# Side-chain changes in a minibinder against HutD

The starting design is a 70-residue minibinder modelled against the HutD protein from Microbacteriaceae.

Target sequence: MRLVRFDETPPTRWANGIGETVELWRTPSAGDFDVRLSIATVGSSAPFSLLPGVDRVLVALGVRGLELDVDGVRTVLGQYDGLAFAGESAVAAVGVSESAHDLNLMVRRGVGRPDLRVESVAGSSVPGADALAVILLDGDVRCDGRPLAFGDTCIGPGTLTGSGRVAVARTS

Starting design: GEDDELAVLGDLDGAIVVPAKDRATLAALLKQAEEAYRSSQFAEAKAIYEEVLRRHPNGKSIKEILKYRF

Here is the predicted structure of the unmutated complex.
């Protein structure tokens, strides 16, 4: 298990300056990615750039959720709701009144399909062998005895203990 | 102006950044190319990706698709 601390990972600001992204994990570690996991901060309504050849799942983390326009169709996500979409889709965050985080899993088409779901931790659990990473969203959770803070990411096998919510990243 | 509405992605790698006015058209072309590719219409798919790259010459992700798929 390798632990990535969200608050120790430098963000990359978007070109327009209204948002930023913290990359939590990618493989391969350099060059073009096959799989990429990140937390973005969206400060106001903005369109997403296009990312051809990639499938995505976005999970809204803000308490007010997130409204998206996906190829002209409005979709409302509550907190911890996910949306799968192609990187070729014209997506925009709309109606943004305050900054909020969202969690993104991106997978190159042909490598697998992204699966990013919010799950509860109660007591002790070991994520399945197909889990690539686990991200703390809320609560008091440890991974192999190490306390996690928001956005902290456990890569590879590890035992979760405590009480809270995590996101689990998988490919199929 | 209108160019100040440039598309923004949460991640920077491989993204195609275009003016907001052009995003729907580009998204449609890329979807057509992916559909053609999935349907084994490889010449059509390649031609569409090449057209996208002509319109957006700094499209790193399109260059990679052309290199590795074709």
């Amino acid at each position: 298990m390798r632990l990535v601390r969200f608050d120790e990972t430098p963000p990359t600001r978007w070109a327009n300056g209204i948002g930023e992204t913290v990359e939590l994990w990618r493989t391969p570690s350099a060059g073009d990615f096959d799989v990429r996991l990140s937390i973005a901060t969206v400060g106001s309504s903005a369109p997403f750039s296009l990312l051809p050849g990639v499938d995505r799942v976005l999970v809204a983390l803000g308490v007010r959720g997130l409204e998206l326009d996906v190829d002209g169709v409005r979709t409302v996500l509550g907190q911890y709701d996910g949306l799968a979409f192609a990187g070729e889709s014209a997506v925009a965050a709309v109606g943004v009144s305050e900054s909020a985080h969202d969690l993104n899993l991106m997978v190159r088409r042909g490598v697998g399909r992204p699966d990013l779901r919010v799950e509860s931790v109660a007591g002790s659990s070991v994520p399945g062998a197909d889990a690539l990473a686990v991200i703390l969203l809320d609560g008091d959770v440890r991974c192999d005895g190490r306390p996690l803070a928001f956005g902290d990411t456990c890569i590879g096998p590890g035992t979760l203990t405590g009480s809270g919510r995590v996101a689990v990243a998988r490919t199929s | 102006g209108e160019d100040d509405e440039l598309a923004v992605l949460g991640d920077l790698d491989g993204a195609i950044v275009v003016p907001a006015k052009d995003r729907a058209t580009l998204a449609a072309l890329l979807k057509q190319a992916e559909e053609a590719y999935r349907s084994s219409q490889f010449a059509e798919a390649k031609a569409i990706y090449e057209e996208v790259l002509r319109r957006h010459p700094n499209g790193k992700s399109i260059k990679e698709i052309l290199k590795y798929r074709f």

The binder's first strand runs beside target Pro47 to Ser49, and its first helix covers target Leu50 and Glu88 to Ala90. Its third helix rests on target Pro52.

All structures and effects on binding are computed, not measured, and may be mistaken. Each trial changes one binder residue in the reference, the best design so far.

## G10A

With G10A, predicted binding is essentially unchanged. Gly10, in a binder loop, grazes target Trp14 and Thr21, while alanine only brushes target Ala15. Nearby contacts rearrange without net benefit, and the reference stays.

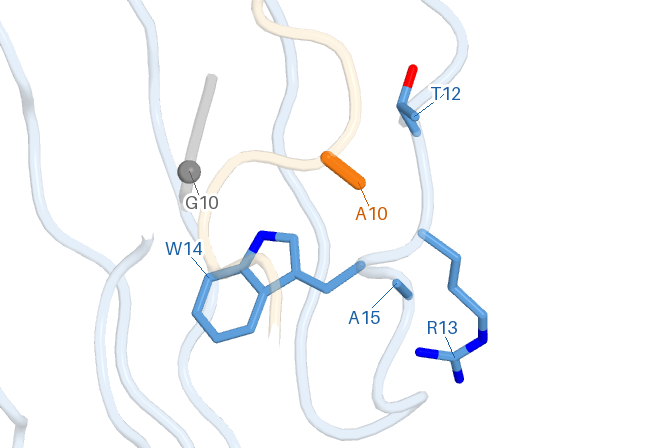
G10A near target Trp14 and Ala15, with the old binder overlaid on the new pose, the old side chain gray, the new one orange and target residues blue. Only one of the repeated predictions is pictured each time, with dashes for its possible hydrogen bonds; the description keeps to bonds found in a majority of the models.

## R23S

The R23S variant scores below the reference. In the first helix, Arg23 lies against target Pro47 and Ala90 and hydrogen-bonds to the target backbone at Val91. Serine is probably too short to do either, and the variant has no reliable modelled placement.

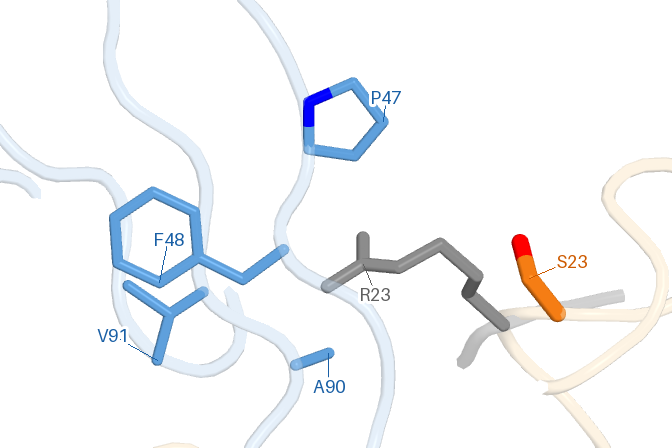
R23S overlaid on the earlier pose, with target Pro47, Phe48, Ala90 and Val91.

## Y68R

Predicted affinity rises with Y68R. Tyr68, in the third helix, has no lasting contact with the target. Arginine forms a salt bridge with target Asp34 and lies against target Arg108. Pairing with the acid appears to outweigh repulsion from that neighboring positive charge. This variant becomes the reference.

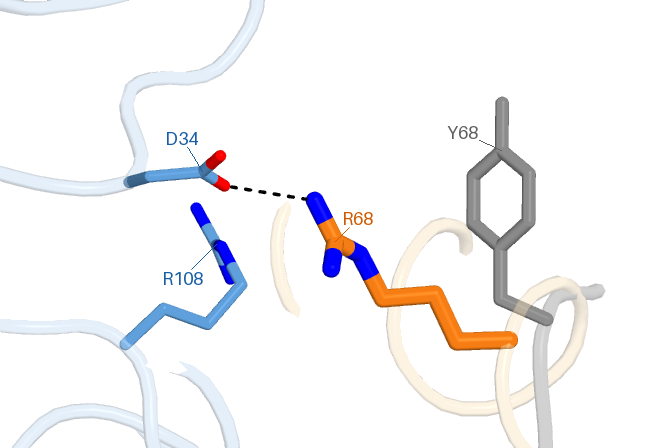
Y68R with target Asp34 and Arg108.

## R23Y

R23Y ranks better and is carried forward. Like arginine in the reference, tyrosine touches target Pro47 and Ala90 and hydrogen-bonds to the target backbone at Phe48 and Val91. It also reaches target Leu50, so the ring plausibly adds nonpolar packing while its hydroxyl preserves the polar anchor. Elsewhere, binder Arg68 gains a salt bridge to target Asp32, and binder Ile16 loses its backbone bond to target Leu50.

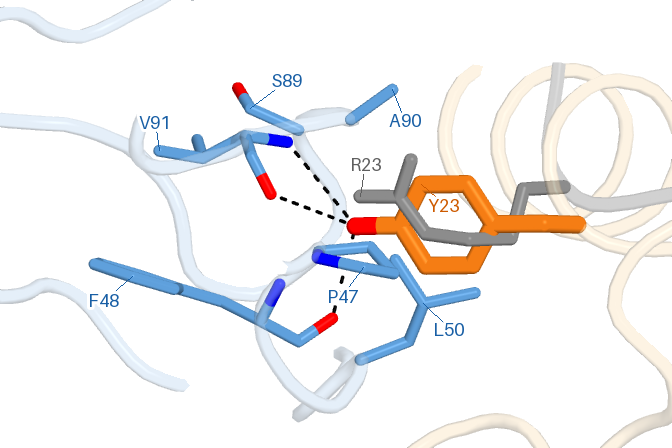
R23Y with target Pro47, Phe48, Leu50, Ala90 and Val91.

## K31H

The predicted effect of K31H is negative. Lys31, in the first helix, forms a salt bridge with target Asp71 and rests against target Glu88 and Ser89. Histidine keeps the packing but offers Asp71 only a hydrogen bond. Being mostly uncharged, it likely suits this acidic patch less well.

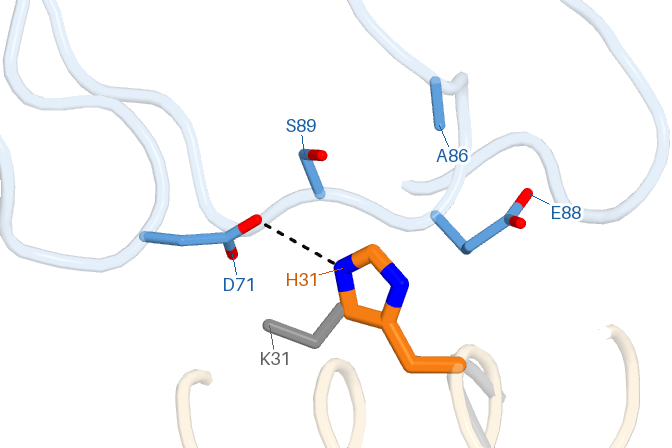
K31H with target Asp71, Glu88 and Ser89.

## L26M

Predicted binding is reduced by L26M. Both side chains touch target Leu50 from the first helix, and binder Ile16 even regains its backbone bond to that residue. The contacts do not explain the loss, although flexible methionine may fit less snugly than branched leucine.

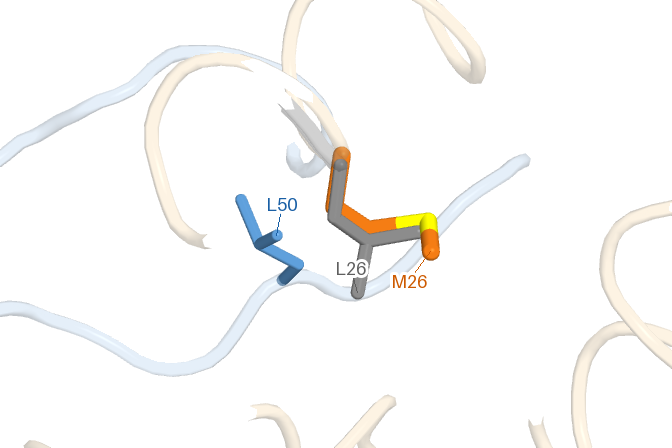
L26M with target Leu50.

## G10D

G10D scores about level with the reference and is not kept. Where glycine barely reaches the target, aspartate forms a salt bridge with target Arg36 and hydrogen bonds with target Thr21 and Ser49. Binder Leu9, however, loses contact with target Trp14. That loss, or the cost of stripping water from a charged group, may cancel the gains.

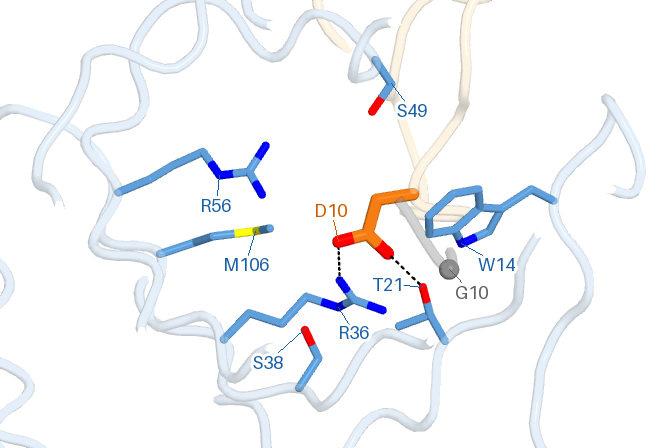
G10D with target Trp14, Thr21, Arg36 and Ser49, the old binder overlaid on the new pose.

## V8H

With V8H, predicted affinity falls. Val8, in the first strand, only skims target Ala15 and Ser49, whereas histidine presses against both. Several contacts return elsewhere, but binder Arg68 loses its salt bridge to target Asp32. That loss may contribute, as may replacing a residue well suited to strands.

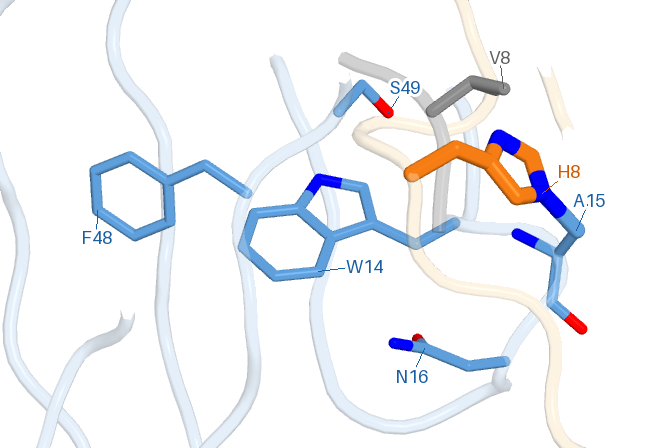
V8H with target Ala15 and Ser49.

## Y23P

Y23P ranks far worse than the reference. Proline gives up tyrosine's hydrogen bonds and its packing against target Pro47 and Ala90, leaving a glancing contact with target Leu50. As with serine, the result suggests that this position needs a long side chain with a hydrogen-bond donor.

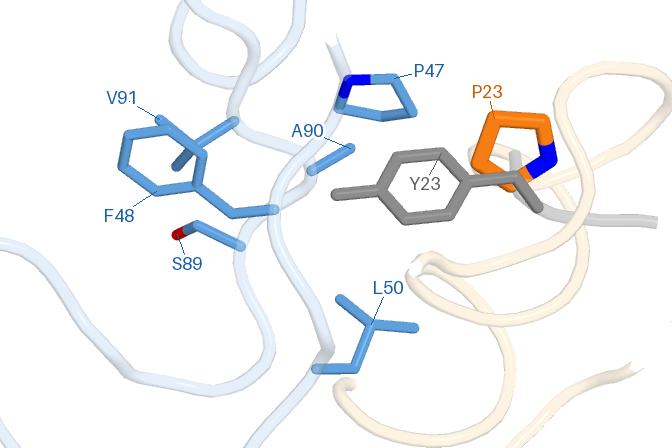
Y23P with target Pro47, Phe48, Leu50, Ala90 and Val91.

## K31L

The predicted effect of K31L is strongly negative. Leucine still touches target Glu88 but loses lysine's contacts with target Asp71 and Ser89. Lysine, histidine and leucine rank in that order, consistent with Asp71 preferring a positive charge, then a neutral polar partner, then a hydrocarbon.

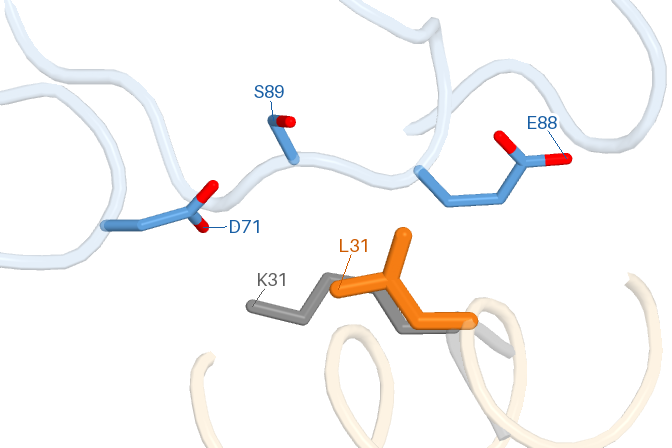
K31L with target Asp71, Glu88 and Ser89.

## D11Y

Predicted affinity falls sharply with D11Y. Binder loop residue Asp11 pairs with target Arg36 in the starting design but only grazes it in the reference. With tyrosine, the binder has no dependable modelled position. Lost charge or added bulk could be responsible, though so faint a contact cannot settle the cause.

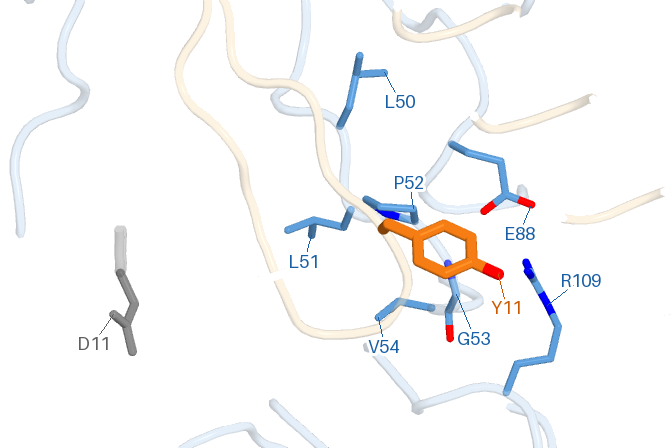
D11Y overlaid on the earlier pose, with target Leu50, Leu51, Pro52 and Arg109.

## D13Y

D13Y scores far below the reference. Asp13, in the same binder loop, initially pairs with target Arg26 but has no persistent contact in the reference. The tyrosine variant cannot be placed with confidence. Contacts offer no explanation, though aspartate may help the loop hold its shape.

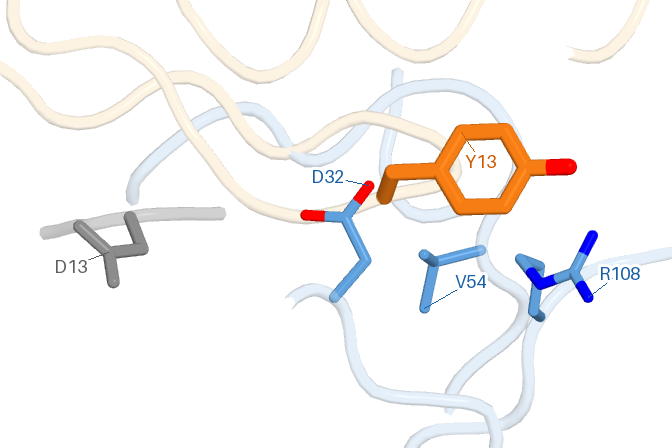
D13Y overlaid on the earlier pose, with target Asp32, Val54 and Arg108.

## I65L

Predicted binding is improved by I65L, which becomes the reference. Both residues meet target Pro52 from the third helix, but the binder shifts. Binder Val8 gains contacts with target Asn16 and Ser49 and a backbone hydrogen bond with target Leu50, while binder Leu9 releases target Trp14 and Ser49. Leucine's different branching may allow a better seating of the whole binder.

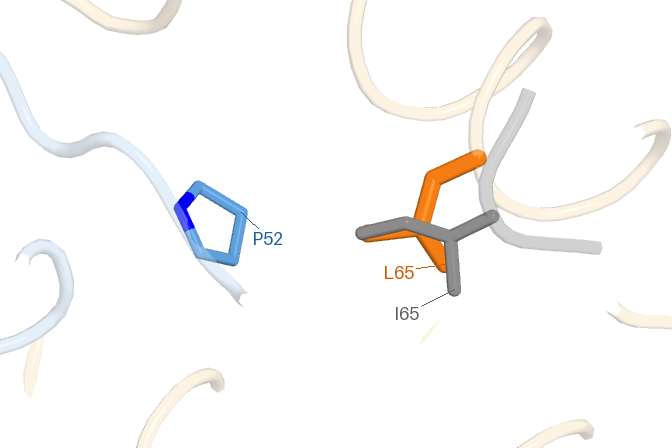
I65L with target Pro52.

## R69S

With R69S, predicted binding is greatly reduced. Arg69, in the third helix, only brushes target Gly53, and serine makes no stable contact. The binder shifts again: its Val8 and Gly10 lose their backbone bonds to target Leu50, and its Leu9 regains earlier contacts. Arginine may therefore support the favored pose indirectly.

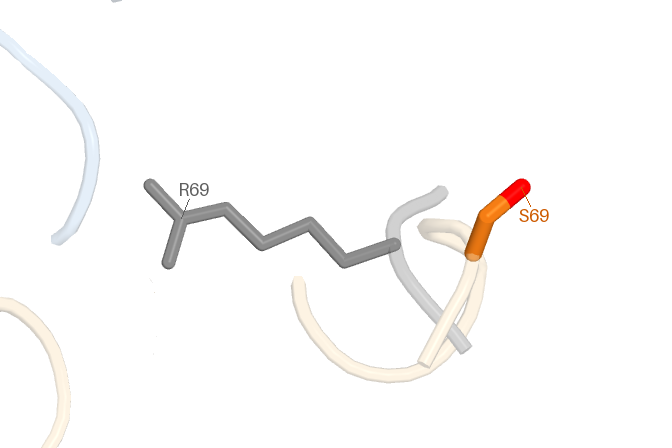
R69S with the old binder overlaid on the new pose and no target residue near enough to draw.

## R68Y

R68Y, which restores the original tyrosine, ranks worse and is not kept. The ring still lies against target Arg108, but the salt bridge to target Asp32 disappears. Together with Y68R, this suggests that reaching the target's aspartates matters more than avoiding the like charge.

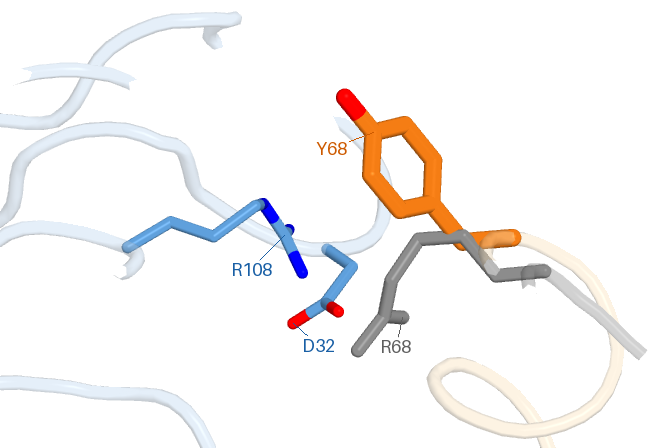
R68Y with target Asp32 and Arg108.

## The final design

The best design combines R23Y, I65L and Y68R. It ranks far better than the start, and its interface is predicted with confidence.

Final design: GEDDELAVLGDLDGAIVVPAKDYATLAALLKQAEEAYRSSQFAEAKAIYEEVLRRHPNGKSIKELLKRRF

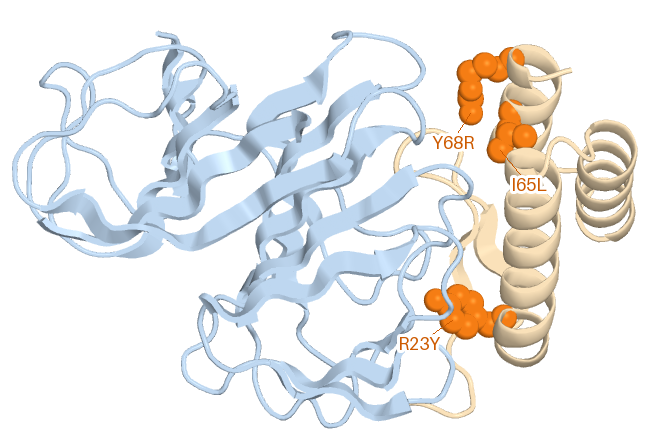
The final complex, with the target pale blue, the binder pale orange and the changed side chains as orange spheres.

## What the predictions favor

The predictions favor nonpolar cover for target Leu50 and Pro52. Binder position 23 does best with tyrosine, which combines packing with hydrogen bonds to the target backbone. Leucine is preferred to methionine at binder position 26 and to isoleucine at 65. Binder Val8 and Gly10 add backbone bonds to target Leu50.

Around this core, long positive side chains are favored: binder Lys31 for target Asp71, and binder Arg68 for target Asp32 or Asp34. Binder Arg69 and the loop residues Asp11 and Asp13 are worth keeping, although their roles are less clear.

On the binder, the predictions argue against short side chains at 23, uncharged ones at 31 or 68, serine at 69, histidine at 8 and tyrosine at 11 or 13. Position 10 tolerates alanine or aspartate in the earlier poses, but extra contacts there bring no predicted gain.